Reading a minibinder interface with type III pantothenate kinase

Target, type III pantothenate kinase from unclassified Candidatus Omnitrophota: MLLAIDIGNTSIHNGIFDKKILKRVFRIPTYSDDLAGDYEAKLKPYLKVIDSVIVTSVVPVALKNVEKAIKKTINRNCIVVGRDVDSGVKNLYKNPGQVGSDRLVNARAAYELYGGACIVVDFGTAITIDIVNEKRQYIGGVIAPGPGISLWALYEKTALLPKVIIKKPKGILGKETKESMLIGIVYGFSSLCDGIVYKLKRRYSRNAKVIVTGGFSKLIGPYCESIDKIDPELTLKGLAIIANSNPVDGCGLVKI

Starting binder, 64 residues: MIKYLRGMTIKFKGDNYIVAILELDGKTLAQVFDDDDDPIAMEKIKPGTSKEKAKKIAREMLKE

In silico complex, binder last:
């Protein structure tokens, strides 16, 4: 079985795959005091059946800590996308090193699962909107502040606005301040997504499938009018696709 | 800009949440993530807040 690991800033997303089938997902805090203990507990039913590990990370320190924890718990080395294996997406960005491996993994997953040319919208810490074309090339993207950071800015920078837990709004016009803030976040970011996607499709990829993922995909995605799919597990599926496309050869190396 | 310091798991009313302690613009914050990994709450905390006090603060945020 394959263990796919997506190391984020706050949580580590893990998926256990039997070939193409996602059998289990679990989360671990990125900066947990005991990663090896956390992995031992979460992997307990699978300790003897995991034979490969693939990782994408935006956090170099956390990557080192995860590699140590995986070696200790299941005695496996991690295959790191962008270090040990290529995403299989040609990166046409002016400076390719500026695009995190997670965005390329998402682009690969969207391309393979949803029909070639895709626009990927990730509602994470930042909102990213990325285009992969029909030739499996990453041609560029957009970055905007995410819902969590935006809500914090309203709370921090204004004296009269209350704290709000991000949840589903009751309507589209607020008659109380907390409801007005929820509407602004949920309908604001779904409208941002729709507006940018519309402009990108007109200019760069008229027939692209629009795939939504990330932390807020389940909450905000349903309010988007321009999307074709909501796939919260897109990154893990992309890691599995990359792992299955790059089998270990007789010398134990993977292509990059 | 954002510097992540610690992470922990808490239970609240039968559900699991991740609490991240981070630094942003010279302020220390606690951020709470639900089981769908949605960042649902954030609160300013004192620098050096203990793990147990951060868990208590996170549970108070979830009582809303």
């Amino acid at each position: 079985m394959l263990l796919a690991i997506d190391i984020g800033n706050t949580s580590i997303h893990n998926g256990i795959f039997d070939k193409k089938i996602l059998k289990r997902v679990f989360r671990i805090p990125t900066y947990s005091d005991d990663l090896a203990g956390d992995y031992e507990a979460k992997l307990k039913p699978y300790l003897k059946v995991i034979d490969s590990v693939i990782v994408t990370s935006v956090v170099p320190v956390a990557l080192k800590n995860v590699e140590k924890a995986i070696k200790k718990t299941i005695n496996r080395n991690c295959i790191v996308v962008g270090r040990d294996v290529d995403s299989g997406v040609k990166n046409l960005y002016k400076n390719p090193g500026q695009v995190g491996s997670d965005r390329l993994v998402n682009a690969r997953a969207a391309y393979e699962l949803y029909g070639g040319a895709c626009i990927v919208v990730d509602f994470g810490t930042a909102i990213t909107i990325d285009i992969v074309n029909e030739k499996r090339q990453y041609i560029g993207g957009v970055i905007a502040p995410g819902p969590g950071i935006s809500l914090w800015a309203l709370y921090e920078k204004t004296a009269l606005l209350p704290k709000v837990i991000i949840k589903k709004p009751k309507g589209i016009l607020g008659k109380e301040t907390k409801e007005s803030m929820l509407i602004g976040i949920v309908y604001g970011f779904s409208s941002l997504c729709d507006g940018i996607v519309y402009k990108l499709k007109r200019r760069y990829s008229r027939n692209a499938k629009v795939i939504v993922t990330g932390g807020f995909s389940k909450l905000i995605g349903p309010y988007c009018e321009s999307i074709d799919k909501i796939d919260p597990e897109l990154t893990l599926k992309g890691l599995a696709i990359i792992a299955n496309s790059n089998p270990v050869d007789g010398c134990g190396l993977v292509k990059i | 800009m954002i510097k992540y310091l610690r992470g922990m798991t808490i239970k609240f009313k039968g559900d699991n949440y991740i609490v991240a302690i981070l630094e942003l613009d010279g302020k220390t914050l606690a951020q709470v993530f639900d089981d769908d990994d949605d960042p649902i709450a954030m609160e300013k905390i004192k620098p050096g807040t203990s793990k147990e006090k951060a868990k208590k603060i996170a549970r108070e945020m979830l009582k809303e």

The site on the target includes a strand and loop region with N9, T10, S11 and R27 through D33, a helical surface with G148, I149, W152 and E156, a loop from K163 to I166, and a patch formed by G215, F216 and K218.

All structures here are predicted, and the binding outcomes are computed from them rather than measured. Each variant is made from the running best, initially the starting binder, and compared with it. Substitutions are always in the binder.

1. Q: What follows from Y to N at position 4, in the first strand, where the tyrosine rests against target N9, T10 and Y31? A: The substitution is predicted to weaken binding and is dropped. The variant cannot be placed reliably on the target, so its contacts are unknown. A short polar side chain probably cannot cover the surface that the ring does.

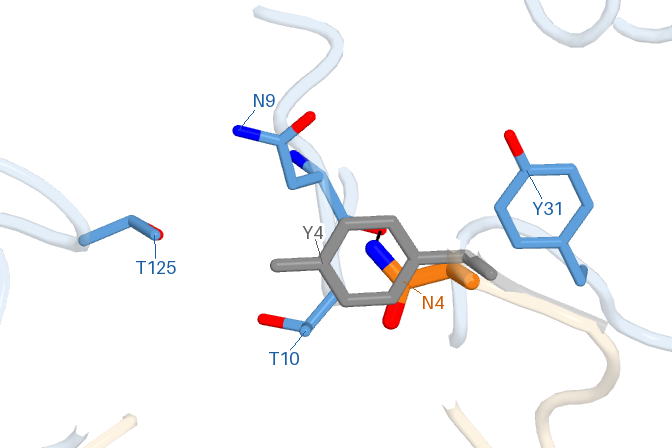
Y to N at position 4, with the old side chain gray, the new one orange and target N9, T10, Y31 and T125 blue. Throughout, dashed lines are the polar contacts of just the one model drawn; the text counts only contacts that most of the models share.

2. Q: Binder D38, in a loop, lies against target G215 and F216 and hydrogen bonds to the F216 backbone. How does D to A at position 38 fare? A: It is predicted to improve binding and becomes the running best. Alanine gives up the hydrogen bond but touches both residues, and binder I40 gains contact with target I165. This patch may prefer a small nonpolar group to a charge that must shed water.

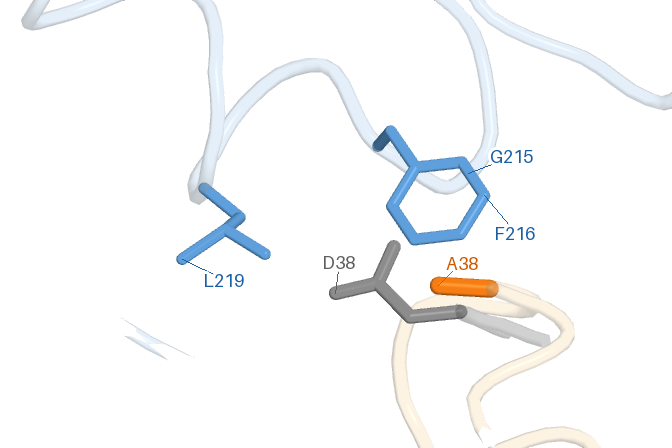
D to A at position 38, beside target G215, F216 and L219.

3. Q: Binder A20, in the second strand, touches target T10, while the terminal E64 grazes target I165. What do A to V at position 20 and E to Q at position 64 do together? A: The pair is predicted to be advantageous, and both are carried forward. V20 still meets target T10, and Q64 settles against target I165. Fuller packing or removal of a charge could help, but neither substitution is tested alone.

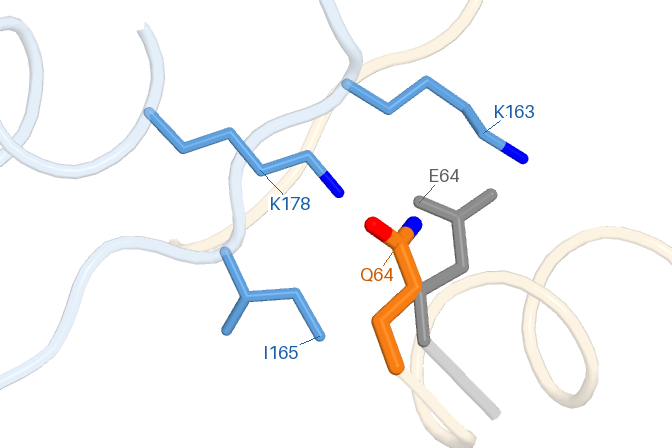
E to Q at position 64, with target K163, I165 and K178.

4. Q: What about Y to I at position 4, replacing the ring that meets target N9, T10 and Y31? A: This is predicted to impair binding, so tyrosine stays. Isoleucine reaches the same three residues, so the contacts alone do not explain the loss. The flat ring or its hydroxyl may suit this surface better than a branched chain.

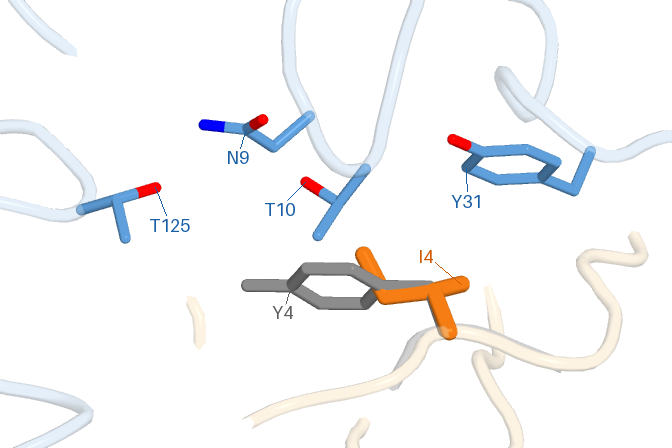
Y to I at position 4, among target N9, T10, Y31 and T125.

5. Q: Binder loop residue D35 makes a backbone hydrogen bond and a salt bridge with target R27. What is the effect of D to H at position 35? A: It is predicted to be tolerated, and the running best is unchanged. Histidine only brushes R27, which suggests that these bonds add little, perhaps because water competes for them.

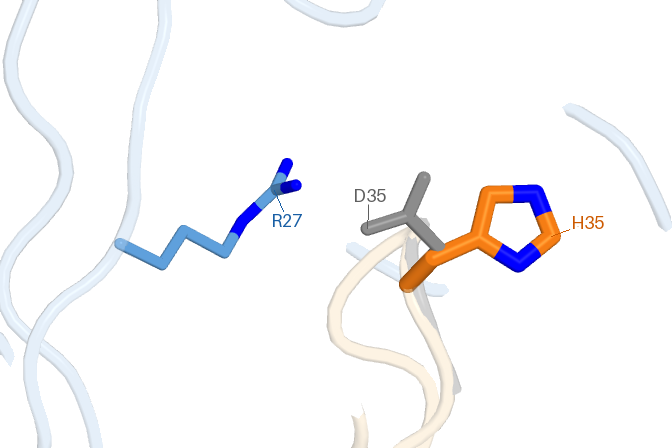
D to H at position 35, next to target R27.

6. Q: Binder I18, in the second strand, sits against target R27 and P29. How does I to R at position 18 fare? A: It is predicted to be severely damaging and is discarded. Arginine touches target S11 and P29 and hydrogen bonds to the T10 backbone. However, binder D34 loses its backbone hydrogen bond to target R27, binder D35 loses its salt bridge there, and binder A38 leaves target G215. A long positive side chain near R27 probably unsettles the neighboring binder loop.

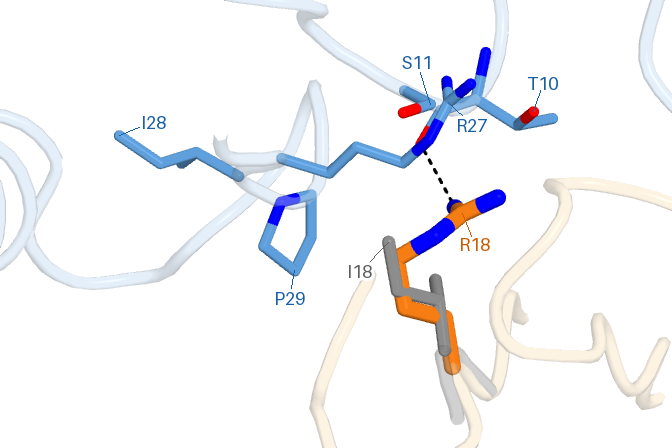
I to R at position 18, with target T10, S11, R27, I28 and P29.

7. Q: In the running best, binder strand residues R6 and Q31 make only light contact, the first with target Y31 and D33, the second with target T10. What comes of R to F at position 6 with Q to T at position 31? A: Binding is predicted to weaken greatly, and neither is kept. F6 grazes target Y31, and T31 has no consistent partner. Losing a positive charge near target D33 may matter, but such faint contacts do not explain the size of the loss.

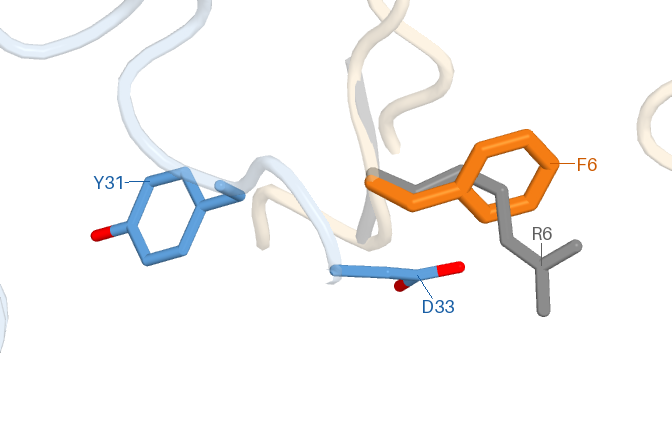
R to F at position 6, near target Y31 and D33.

8. Q: Binder G7, in the first strand, shares a backbone hydrogen bond with target Y31, and binder I18 meets target R27 and P29. What happens with G to N at position 7 and I to Y at position 18? A: The pair is predicted to impair binding severely and is dropped. No reliable bound arrangement emerges. Both substitutions add bulk, so crowding is plausible, though either could be responsible.

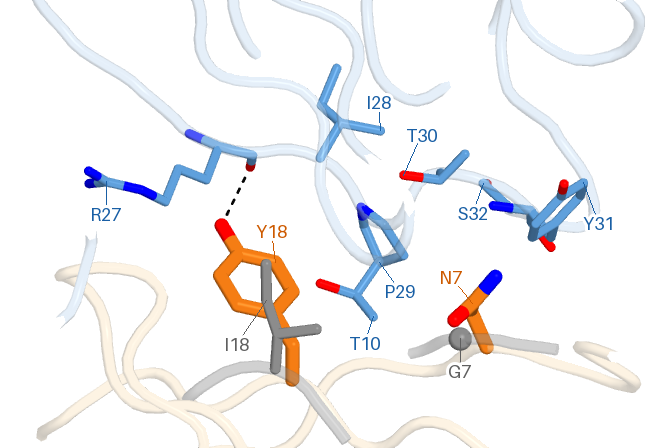
G to N at position 7 and I to Y at position 18, with target T10 and R27 through S32.

9. Q: Binder A41, in the fourth strand, just reaches target I165. What does A to Y at position 41 do? A: It is predicted to be tolerated, and alanine stays. Tyrosine lies against target K163 and I165, so there appears to be room for a ring, but the added contact brings no clear benefit.

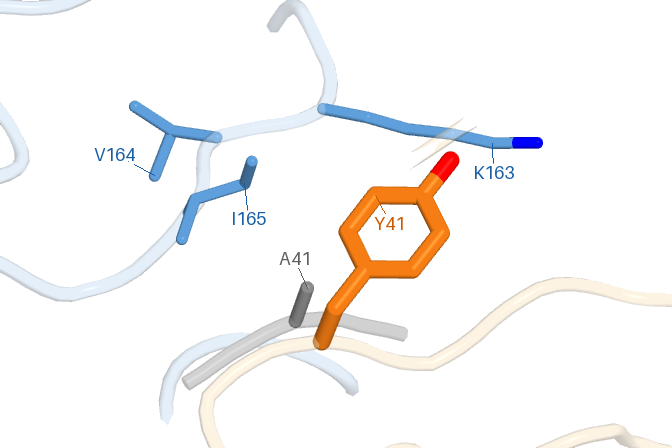
A to Y at position 41, alongside target K163, V164 and I165.

10. Q: Binder F33, in the third strand, rests on target T10. How does F to N at position 33 turn out? A: It is predicted to strengthen binding and joins the running best. Asparagine hydrogen bonds to target T10, as binder D37 now does too. Binder D36 gains contact with target G215 and a backbone hydrogen bond to target R27. In exchange, R27 loses its contact with binder I18, its hydrogen bond with binder D34 and its salt bridge with binder D35. An amide likely suits the polar threonine and lets the adjoining loop resettle.

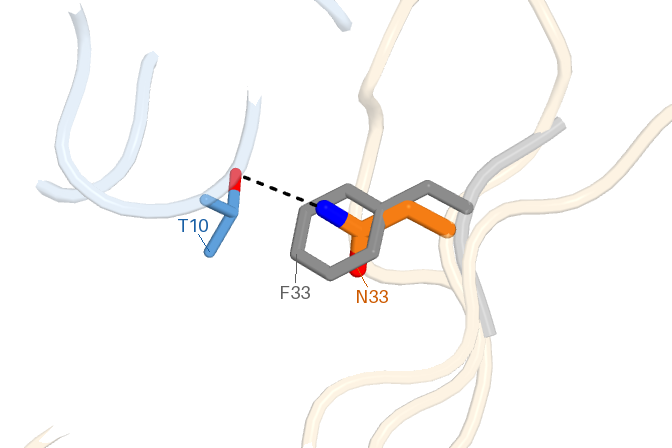
F to N at position 33, beside target T10.

11. Q: Binder Y4 covers target N9, T10 and Y31. Binder D36 touches target G215, forms a salt bridge with target K218 and bonds through its backbone to target R27. What follows from Y to L at position 4 with D to G at position 36? A: The variant is predicted to be highly damaging and is set aside. L4 keeps the same neighbors, but G36 retains only the backbone bond. Binder D37 gains a salt bridge with target R27 while losing packing against target S11, and binder P39 leaves target G148. The missing ring, the lost K218 pairing and a looser loop could all contribute.

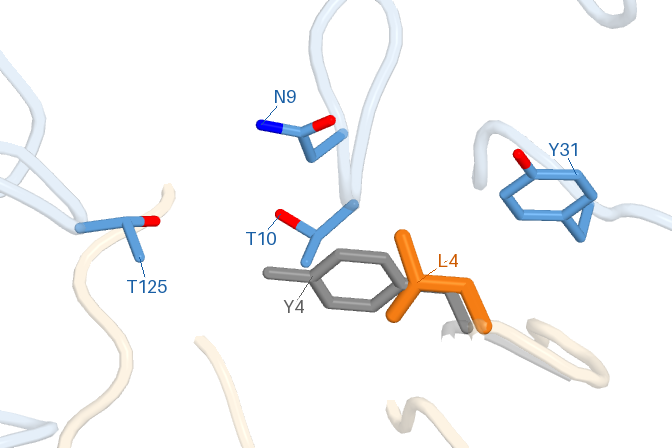
Y to L at position 4, with target N9, T10, Y31 and T125.

12. Q: Binder loop residue P39 meets target G148 and F216. Binder I40, in the fourth strand, touches target I165 and I166 and pairs with the I166 backbone. What about P to T at position 39 plus I to M at position 40? A: Together they are predicted to be tolerated, and neither is adopted. T39 keeps both neighbors, while M40 keeps target I165 and the backbone bond. Binder D36 and A38 slip off target G215, and binder D37 packs less against target S11. The surviving backbone pairing may help limit the cost.

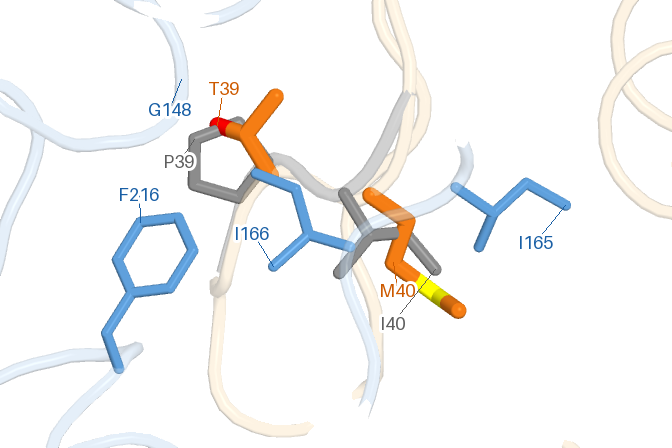
P to T at position 39 and I to M at position 40, with target G148, I165, I166 and F216.

13. Q: Binder I40 meets target I165 and I166, and E43 on the same binder strand forms a salt bridge with target K163. How do I to W at position 40 and E to Q at position 43 fare? A: They are predicted to weaken binding and are dropped. W40 touches target I165 but loses the I166 backbone bond, and Q43 merely skims target P162. Binder Q64 gains target K163, but binder D25 nears the like-charged target E156, and binder D36 loses its bond to target R27. A bulky ring disrupting the backbone pairing, the missing salt bridge, or both may be to blame.

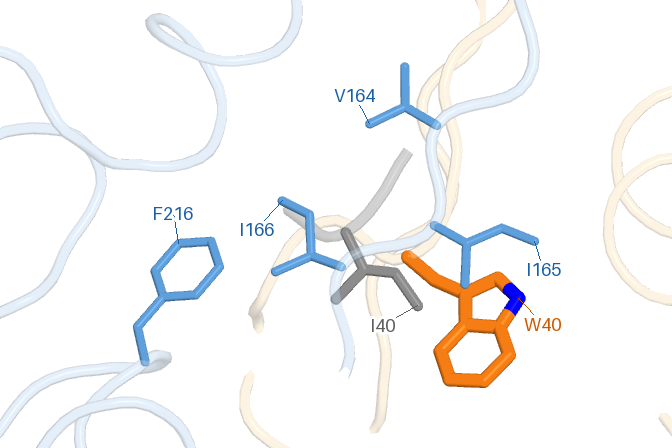
I to W at position 40, near target V164, I165, I166 and F216.

14. Q: Binder L24, in the second strand, leans on target W152, and the backbone of binder D35 bonds to target R27. What do L to I at position 24 and D to E at position 35 do? A: Predicted binding is about the same, so the running best stands. Both contacts persist, probably because each substitution preserves the original chemistry.

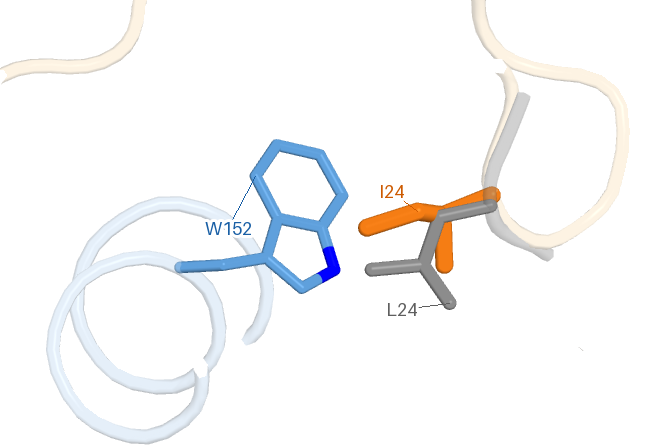
L to I at position 24, beside target W152.

15. Q: In the running best, binder Q64 only brushes target I165. What is the effect of Q to I at position 64? A: It is predicted to be tolerated, and glutamine stays. Isoleucine rests against target K163 and I165, but extra contact at a potentially mobile chain end may be worth little.

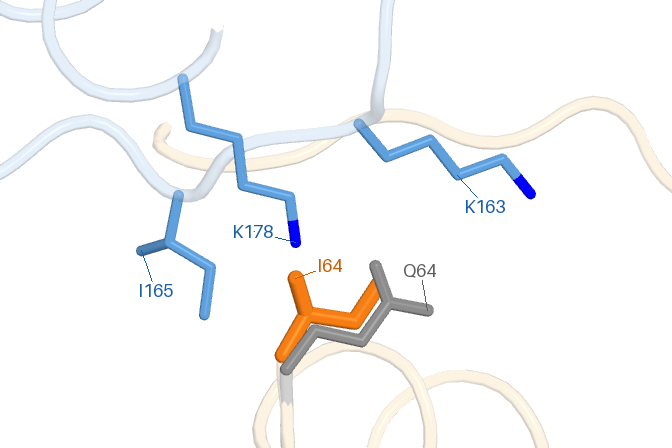
Q to I at position 64, with target K163, I165 and K178.

16. Q: Binder I18 now touches target P29, and binder A38 meets target G215 and F216. What happens with I to V at position 18 and A to S at position 38? A: Binding is predicted to weaken sharply, and both are discarded. V18 still reaches target P29, while S38 touches target F216 and hydrogen bonds to the G215 backbone. Binder D36 loses its bond to target R27. Thinner packing at 18 or a polar group at 38 may be costly, though these modest contact changes do not fully explain the loss.

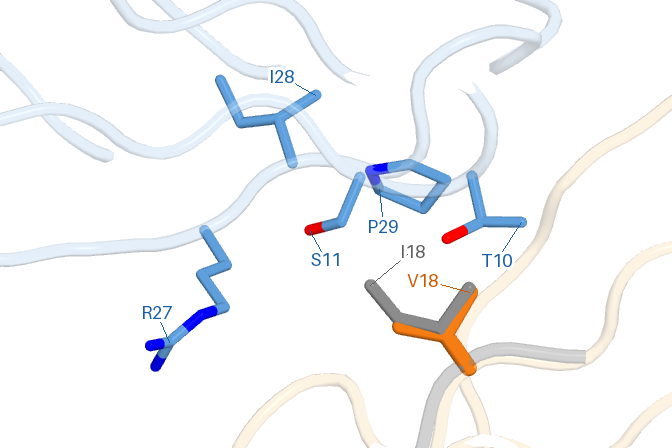
I to V at position 18, with target T10, S11, R27, I28 and P29.

17. Q: Binder L29, in the third strand, lies against target W152. How does L to I at position 29 fare? A: The substitution is predicted to be tolerated, and leucine stays. Isoleucine keeps the contact, suggesting that the broad tryptophan ring accepts either shape.

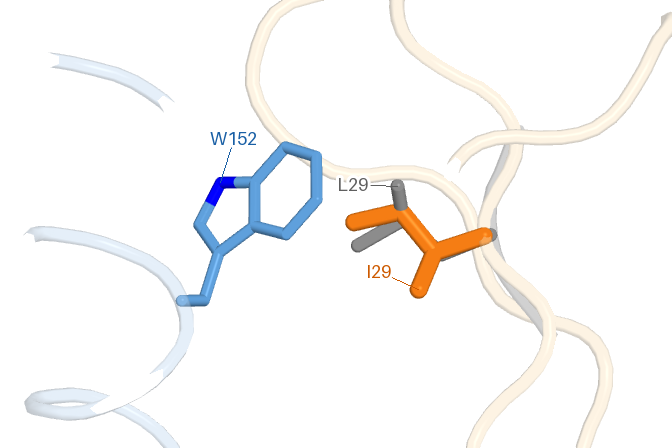
L to I at position 29, next to target W152.

The overall best is variant 10, predicted to bind far better than the start. It carries D to A at position 38, A to V at position 20, E to Q at position 64 and F to N at position 33.

Its sequence: MIKYLRGMTIKFKGDNYIVVILELDGKTLAQVNDDDDAPIAMEKIKPGTSKEKAKKIAREMLKQ

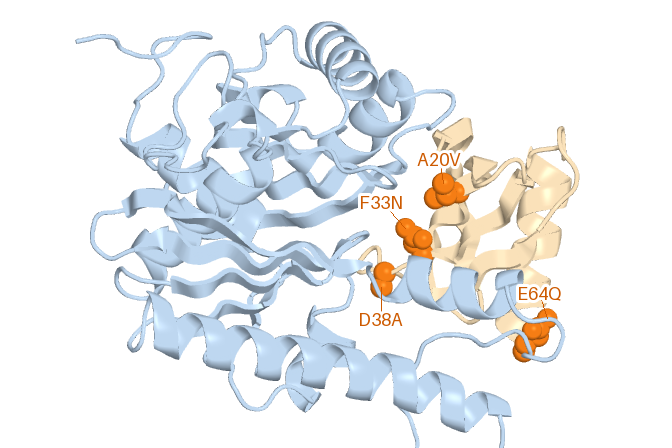
The final complex, with the target pale blue, the binder pale orange and side chains that differ from the start as orange spheres.

Around target T10, P29 and Y31, the predictions favor a binder with tyrosine at 4, isoleucine at 18 and a hydrogen-bonding asparagine at 33. Arginine at 6, glycine at 7 and valine at 20 are supported only by paired substitutions. Against target G215 and F216 they favor a small nonpolar residue at 38. The best model also has acidic residues at 36 and 43 facing target K218 and K163, a backbone bond from 40 to target I166, and aliphatic side chains at 24 and 29 on target W152. Binder positions 35, 41 and 64 appear more forgiving.

The predictions argue against asparagine or isoleucine at 4 and arginine at 18. Less certainly, since the substitutions come in pairs, they discourage resizing 18, enlarging 7, replacing 6 and 31 together, placing serine at 38 or tryptophan at 40, and removing the charges at 36 or 43. They appear to favor side chains matched to each patch in shape and polarity over extra contacts alone.